# An antibody Fv against a Gemmobacter DUF6455 protein

The target is a DUF6455 domain-containing protein from Gemmobacter, possibly a single domain of it. The site spans its N-terminal tail and helical surfaces that mix acidic and hydrophobic side chains.

Target sequence: MLANPRTQAHIQLMTRMARVVGADLDHLGDAEWSVALERCCACANPGSCEDWLDDNSDGAPQPPRFCPNRKLMTAAAG

Starting Fv: VH: EVKLVESGGGLVAPGGSLKLSCAASGFTFSDYAMSWVRQTPEKRLEWVAYISPFEGYEYYPDTVKGRFTISRDNAKNTLYLQMSSLKSEDTAIYYCIRVGFKSPYWGQGTTLTVSS VL: DVLMTQTPLSLPVSLGDQASISCRSSQTLYYNPYFIGLEWYLQKPGQSPKLLIYRVSNRASGVPDRFSGSGSGTDFTLKISRVEAEDLGVYYCFQSLHYPATFGGGTKLEIK

Co-folded model of the target and the binder:
Amino acid sequence: MLANPRTQAHIQLMTRMARVVGADLDHLGDAEWSVALERCCACANPGSCEDWLDDNSDGAPQPPRFCPNRKLMTAAAG
Amino acid sequence: EVKLVESGGGLVAPGGSLKLSCAASGFTFSDYAMSWVRQTPEKRLEWVAYISPFEGYEYYPDTVKGRFTISRDNAKNTLYLQMSSLKSEDTAIYYCIRVGFKSPYWGQGTTLTVSS
Amino acid sequence: DVLMTQTPLSLPVSLGDQASISCRSSQTLYYNPYFIGLEWYLQKPGQSPKLLIYRVSNRASGVPDRFSGSGSGTDFTLKISRVEAEDLGVYYCFQSLHYPATFGGGTKLEIK
């Protein structure tokens, strides 16, 4: 069960980020998903995240520096 | 080898309180979000509480908000549900759940009956 | 809250029949290819629910290929191509895209 008001908005941002950087979130285990969601929910920069995603919709090599899942996304982009 | 074992269910009068426990083993408990779902005598399923892996966030539907409190002790690998101001409509089997996108795991449940 | 309406409420079948169960949500469940918040569960008699299908159409580990999920938007279907005795029980759809997460009312698959 994933749904709560904070998690839904951040799932949307997290999955957009994965698409932009070419990360394959389907290979994450359930523990990695749980921790990544909590990191994203704690992120202070959701508006900057949305702006960055809009500006980089054609793709980018890695997430912005403020993204708390930057290492996870970069590793999953392989 | 994943196990979730609920306990603490029983018969309680309306207005009473009860604390459920869920003992977890076979996985790294602190890495997972946890949840409680209940099943009424009519077989309807209802989500009742969620807690994040590091206790940063707890969520409840309006039906139980203010009356139920989810908590966890990561050192003891145990999830809790403190219930108060119990009503007859809280009568249900309560399942402890390890949250998952691909492999959610449900315990076997513990039964709460709220009756005069 | 998002209402999840399952039809039929009871589905009597003979073993070997195809079965089809419908779930309709009061709001769209699609967001993007990584997250479509629709799952199917089976609760066999005397057991807790078990995940069958996640993200509309992906079978959980160990689920036989006679189970298939489909649908989009607000309309979703679970099909069982050849019902076996072990498939009997109550099927629930579940959405987790919209807060609060909600279940369908259940569909009982039973022998004629």
């Amino acid at each position: 069960m994933l749904a709560n008001p904070r998690t839904q908005a951040h799932i949307q941002l997290m999955t957009r980020m994965a698409r932009v950087v070419g990360a394959d979130l389907d290979h994450l285990g359930d523990a990695e998903w749980s921790v990544a969601l909590e990191r994203c929910c704690a992120c202070a920069n959701p508006g900057s995240c949305e702006d960055w995603l809009d500006d980089n919709s054609d793709g980018a090599p890695q997430p912005p520096r403020f993204c708390p899942n930057r290492k996870l996304m970069t590793a999953a982009a392989g | 080898e994943v196990k979730l074992v609920e306990s603490g269910g029983g018969l309680v009068a309306p207005g009473g309180s009860l604390k459920l426990s869920c003992a977890a083993s076979g996985f790294t408990f602190s890495d997972y979000a946890m949840s409680w779902v209940r099943q009424t005598p009519e077989k309807r399923l209802e989500w009742v509480a969620y807690i994040s892996p590091f206790e940063g966030y707890e969520y409840y539907p309006d039906t139980v908000k203010g009356r139920f409190t989810i908590s966890r002790d990561n050192a003891k690998n145990t999830l809790y549900l403190q219930m108060s101001s119990l009503k007859s409509e809280d009568t249900a089997i309560y399942y402890c759940i390890r949250v998952g996108f691909k492999s959610p795991y449900w315990g076997q449940g513990t039964t709460l009956t709220v009756s005069s | 809250d998002v209402l999840m309406t399952q039809t039929p409420l009871s589905l009597p079948v003979s073993l070997g029949d195809q079965a089809s169960i419908s779930c309709r949500s009061s709001q769209t469940l699609y967001y993007n290819p990584y997250f479509i918040g629709l799952e199917w569960y089976l609760q066999k008699p005397g057991q807790s629910p078990k995940l069958l299908i996640y993200r509309v159409s992906n079978r959980a580990s160990g689920v036989p290929d006679r189970f298939s999920g489909s649908g989009s938007g607000t309309d979703f279907t679970l099909k069982i191509s050849r019902v076996e005795a072990e498939d009997l029980g109550v099927y629930y759809c579940f959405q987790s895209l919209h807060y609060p997460a909600t279940f369908g009312g259940g569909t009982k698959l039973e022998i004629k």

All structures and binding outcomes here come from computation, not experiment. Numbering is sequential along each chain. Binder residues are marked VH or VL, and unmarked residues belong to the target. Each step mutates the incumbent, the best design so far.

## The CDRs around Glu38 and Asp30

Step 1 makes VH S52Q, replacing a serine that lies against Glu38 and hydrogen bonds to it. The variant ranks worse than the starting design. Glutamine only grazes Thr7, Glu38 and Cys41, and VH Phe54 leaves Val35. The longer side chain probably cannot reproduce serine's close hydrogen bond.

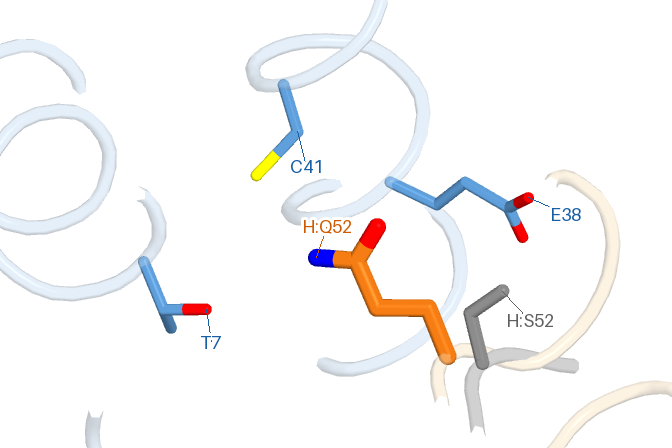
VH S52Q beside Thr7, Glu38 and Cys41, with the old side chain gray, the new one orange and target residues blue. Throughout, dashed lines are the polar contacts of just the one model drawn; the discussion ignores those that don't recur across predictions.

Step 2 combines VH Y32D, VL Y34P and VL S96W. The VH tyrosine rests on Asp30 and Ala31, the VL tyrosine on Thr15 and Leu25, and the serine brushes Leu2 and Ala3. Predicted affinity falls. The complex cannot be modelled reliably, so no mutation can be singled out, although aspartate near Asp30 could be repulsive.

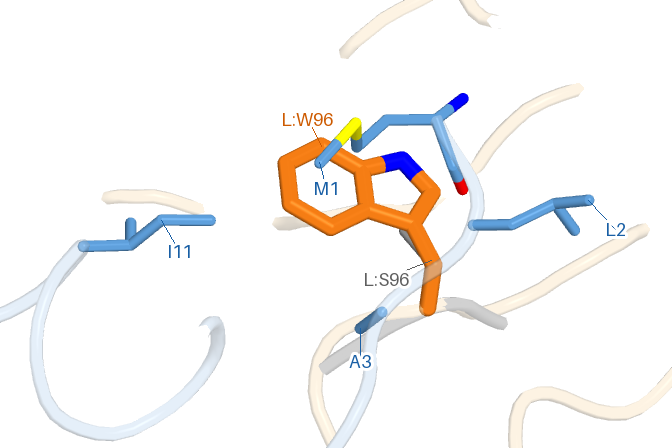
VL S96W with Met1, Leu2, Ala3 and Ile11.

Step 3, VH F101R, changes a phenylalanine that contacts Trp33 and bonds to Asp30 through its backbone. The design ranks better and becomes the incumbent. Arginine keeps both interactions and adds hydrogen bonds to the backbone of Leu25 and Leu28. VH Lys102 also gains a salt bridge to Asp26, and VL Tyr34 reaches Ala18. Arginine likely suits this spot because it can lie against tryptophan while donating hydrogen bonds to exposed carbonyls.

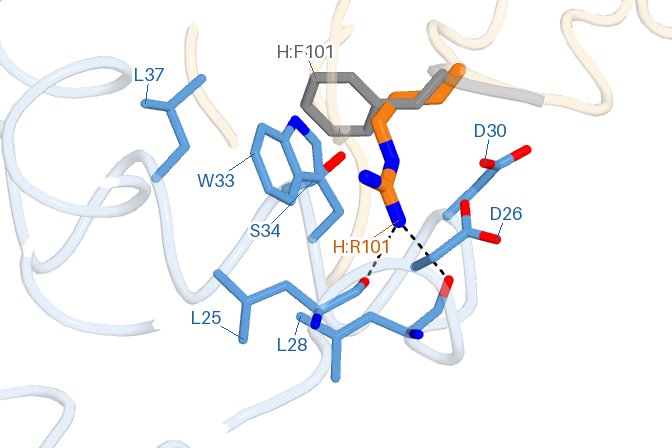
VH F101R among Leu25, Leu28, Asp30 and Trp33.

## VL near the target's N-terminus

Step 4 introduces VL L97I, where leucine hydrogen bonds to Gln8 through its main chain. The ranking is essentially unchanged, and the incumbent stays. Isoleucine keeps the bond, and VH Tyr59 picks up Leu2. A backbone contact plausibly tolerates such a similar side chain.

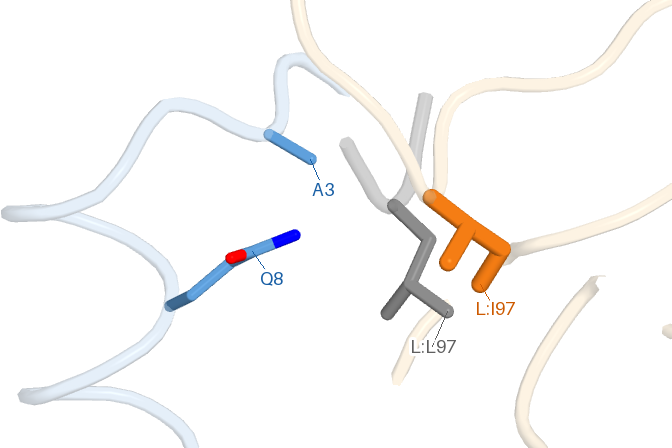
VL L97I near Ala3 and Gln8.

Step 5, VL E39D, shortens a glutamate with no persistent target contact. A weaker binder is expected. Aspartate makes no lasting contact either, but the VH Lys102 salt bridge disappears, VL Pro33 leaves Thr15, and VH Tyr57 trades Ala42 packing for a hydrogen bond to Arg6. The glutamate may help position the binding loops.

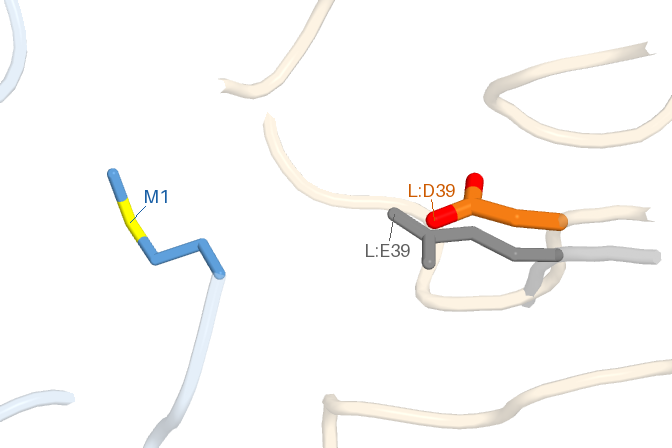
VL E39D shown with Met1.

## CDR-H3, CDR-H2 and the acidic surface

Step 6 makes VH G100Y at a glycine that just brushes Asp30. Predicted affinity falls sharply. No dependable binding pose emerges; the loop may lack room for a ring, or need glycine's backbone freedom.

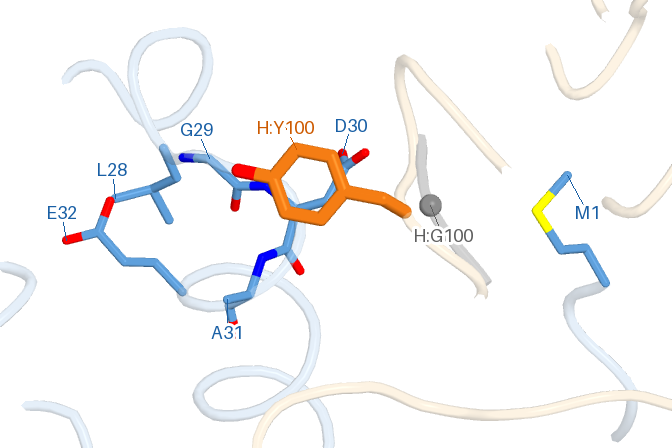
VH G100Y, laid onto the earlier design's pose, near Met1, Gly29, Asp30 and Ala31.

Step 7, VH Y57E, replaces a tyrosine that lies across Glu38, Cys41 and Ala42 and bonds to the Cys41 backbone. It ranks worse. Glutamate forms a salt bridge with Arg6, but VH Ser52 loses Glu38 and VH Pro53 loses Ser34. The ion pair apparently cannot repay the lost contacts, and Glu38 may repel the added charge.

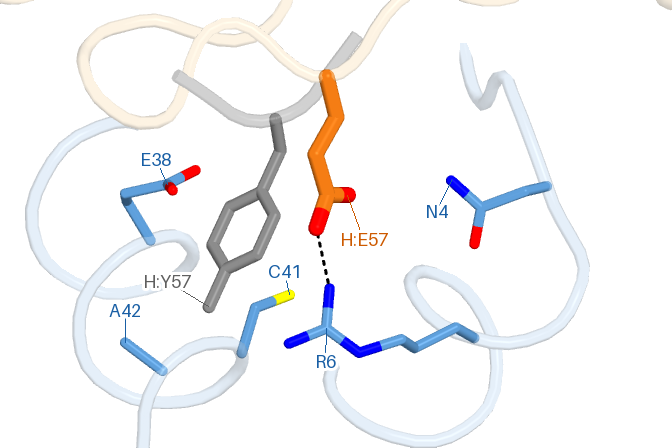
VH Y57E with Arg6, Glu38, Cys41 and Ala42.

Step 8 joins VH V99M, VH G100R and VL L97N. The original residues respectively contact Met1, graze Asp30 and make a backbone bond to Gln8. This variant is expected to be a far weaker binder, and its placement on the target is uncertain. Losing VH Gly100 is a plausible cause, given step 6, but the mutations are not separated here.

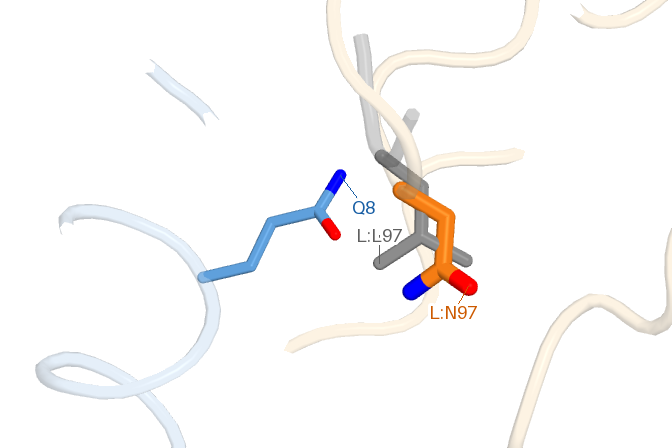
VL L97N beside Gln8.

Step 9 tests VL R55H, at an arginine that forms a salt bridge with Asp26. Predicted affinity drops. Histidine holds no stable target contact, and VH Lys102 also loses its bridge to Asp26. Shorter and mostly neutral, histidine is probably a poor partner for this carboxylate.

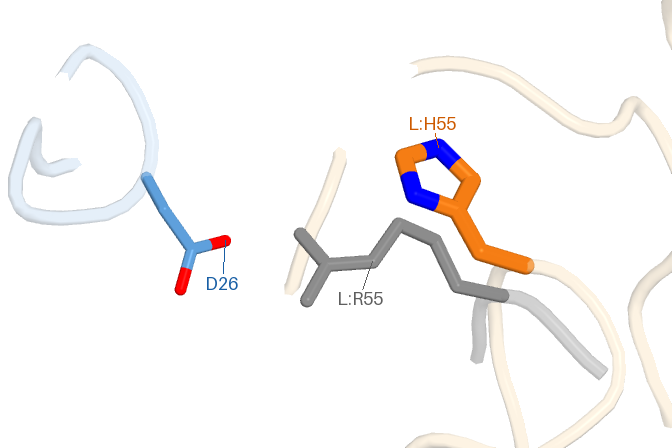
VL R55H and Asp26.

Step 10, VH K102Q, alters a lysine that pairs with the charge of Asp26, bonds to that residue's backbone, and uses its own backbone to bind Asp30. The result ranks worse. Of these contacts, glutamine retains only the Asp30 bond, while VL Tyr34 loses Ala18 and Ala23. Together with step 9, this suggests that positive charge near Asp26 is useful.

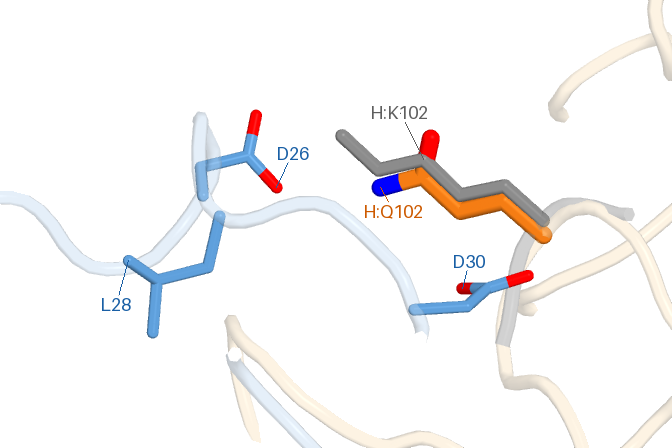
VH K102Q with Asp26, Leu28 and Asp30.

## The N-terminal tail and the Ser34 helix

Step 11 combines VH Y57V, VH Y59G and VL Y99I. The first tyrosine covers Glu38, Cys41 and Ala42, the second Ala3 and Asn4, and the third Ala3 through Pro5. Binding is predicted to weaken. Valine keeps only Cys41 and glycine scarcely reaches Ala3, although isoleucine spans Leu2 through Pro5. The VH Lys102 salt bridge goes too. Reduced aromatic surface may be responsible, with each mutation's share unknown.

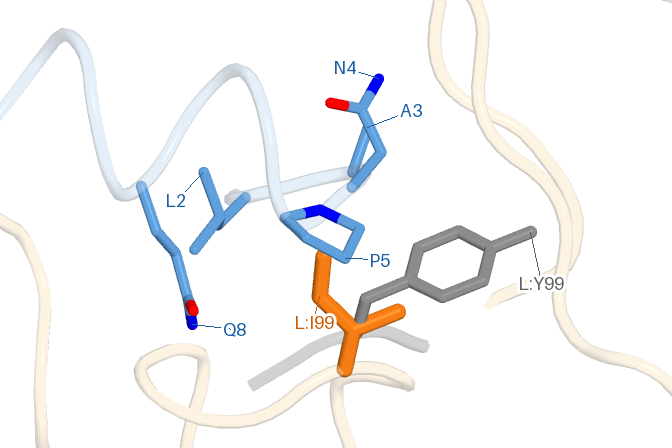
VL Y99I alongside Leu2, Ala3, Asn4 and Pro5.

Step 12 makes VH A33Y, at an alanine in slight contact with Ser34. Predicted affinity rises, and the mutation joins VH F101R in the incumbent. Tyrosine nestles against Leu2, Ser34 and Leu37, although VH Tyr57 stops packing against Cys41. The ring seems to fill space between tail and helix that alanine leaves empty.

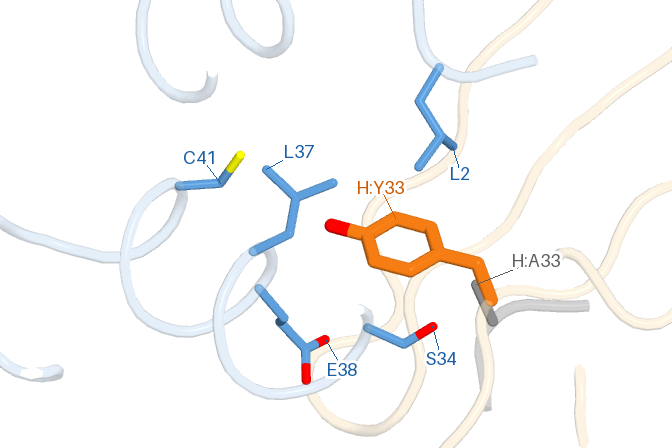
VH A33Y among Leu2, Ser34, Leu37 and Glu38.

## The CDR-H1, CDR-L1 and CDR-H2 flanks

Step 13 brings together VH D31K, VL P33E and VL Y34R. The aspartate touches Val35 and the proline Thr15; the tyrosine contacts Thr15, Ala18, Leu25, Asp26 and Trp33 and bonds to the Ala23 backbone. The combination ranks better, and all three mutations enter the incumbent.

Lysine lies against Ala31 and Val35, glutamate finds no regular partner, and arginine sits near the like-charged Arg19. VL Asn32 loses its bond to Thr15. These local changes do not readily explain the gain. Elsewhere, VH Tyr50 now contacts Asn4 and hydrogen bonds to its backbone and to Thr7, so a shifted fit may compensate. No single mutation can take the credit.

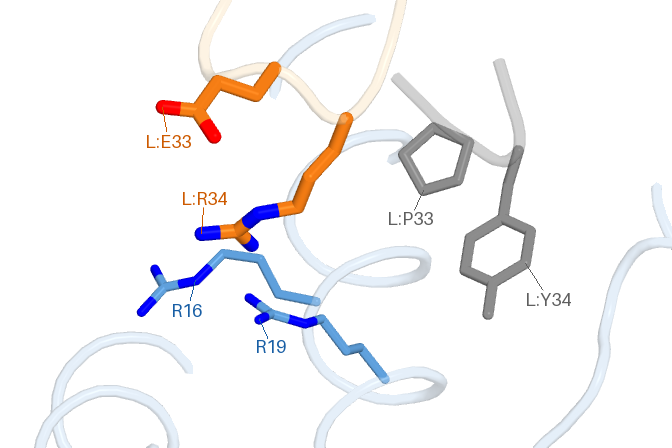
VL Y34R and VL P33E near Arg16 and Arg19, with the old binder laid onto the new pose.

Step 14, VH P53L, replaces a proline resting on Glu38. The design is expected to bind more weakly. Leucine touches Ser34, Val35 and Glu38, and VH Tyr33 gains a bond to Glu38. However, VH Ser52 loses its own, and VH Tyr50 loses its bonds to the Asn4 backbone and Thr7. Proline's rigidity may keep these CDR-H2 residues aligned.

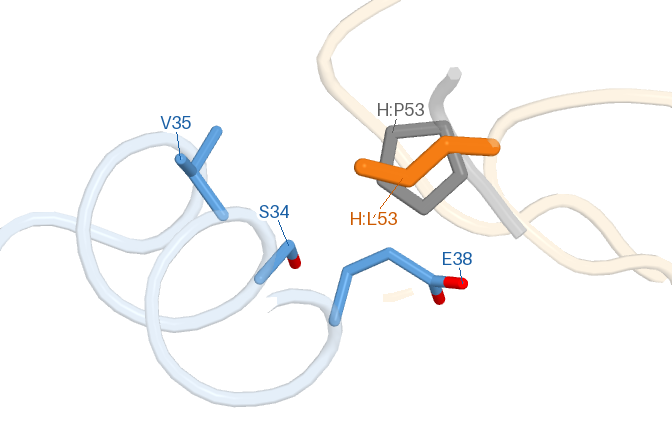
VH P53L with Ser34, Val35 and Glu38.

Step 15 makes VL Y31L, where tyrosine leans on Gln12. It ranks worse than the incumbent. Leucine contacts both Ile11 and Gln12, but VH Val37 leaves Met1, and VH Tyr50 exchanges its bonds to Thr7 and the Asn4 backbone for a different bond to Asn4. As in step 14, added local packing appears to come at the expense of the wider fit.

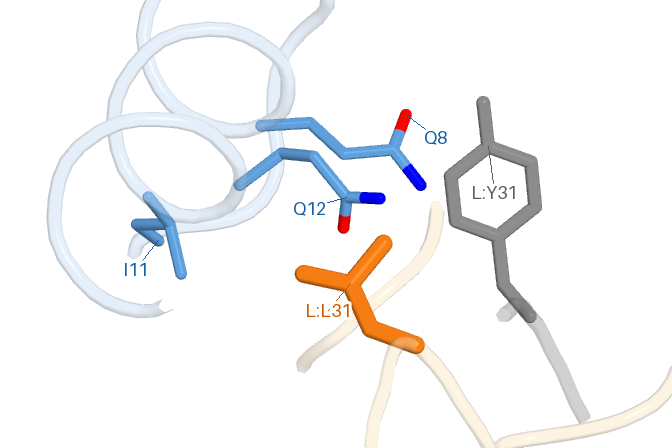
VL Y31L beside Gln8, Ile11 and Gln12.

## The interface as a whole

The best design comes from step 13 and carries VH D31K, A33Y and F101R with VL P33E and Y34R. It ranks far better than the start, and its interface is predicted with confidence.

Final Fv: VH: EVKLVESGGGLVAPGGSLKLSCAASGFTFSKYYMSWVRQTPEKRLEWVAYISPFEGYEYYPDTVKGRFTISRDNAKNTLYLQMSSLKSEDTAIYYCIRVGRKSPYWGQGTTLTVSS VL: DVLMTQTPLSLPVSLGDQASISCRSSQTLYYNERFIGLEWYLQKPGQSPKLLIYRVSNRASGVPDRFSGSGSGTDFTLKISRVEAEDLGVYYCFQSLHYPATFGGGTKLEIK

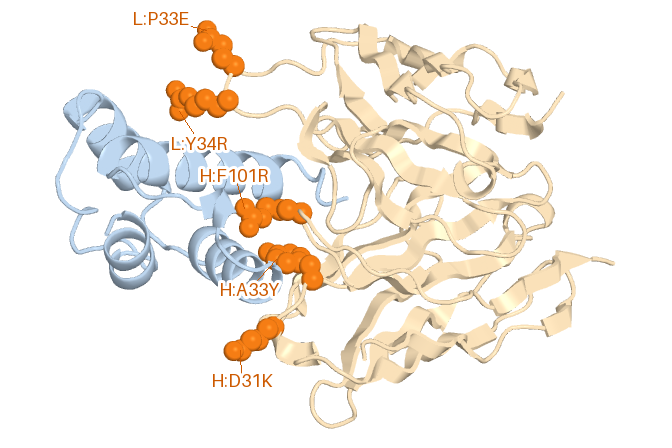
The final complex, with the target pale blue, the binder pale orange and side chains that differ from the start as orange spheres.

Around Asp26 and Asp30, the predictions favor long, basic side chains at VH 101, VH 102 and VL 55, with the CDR-H3 backbone bonding to Asp30 and glycine kept at VH 100. Between Leu2 and Leu37, they favor tyrosine over alanine at VH 33. Near Glu38, they prefer a small hydroxyl at VH 52, proline at VH 53 and tyrosine at VH 57, although that ring has no steady contact in the final model.

Toward the N-terminus, the modelled interface surrounds Met1 with hydrophobic VH Val37, VH Ile97, VH Val99 and VL Phe94. Tyrosines at VH 50, VH 59, VL 31 and VL 99 cover the tail and the adjoining helix.

The predictions disfavor bulk at VH 100, an acid at VH 57, loss of positive charge near Asp26 and shortening of VL Glu39. They also caution against new local contacts that disturb the hydrogen bonds of VH Tyr50 and VH Ser52.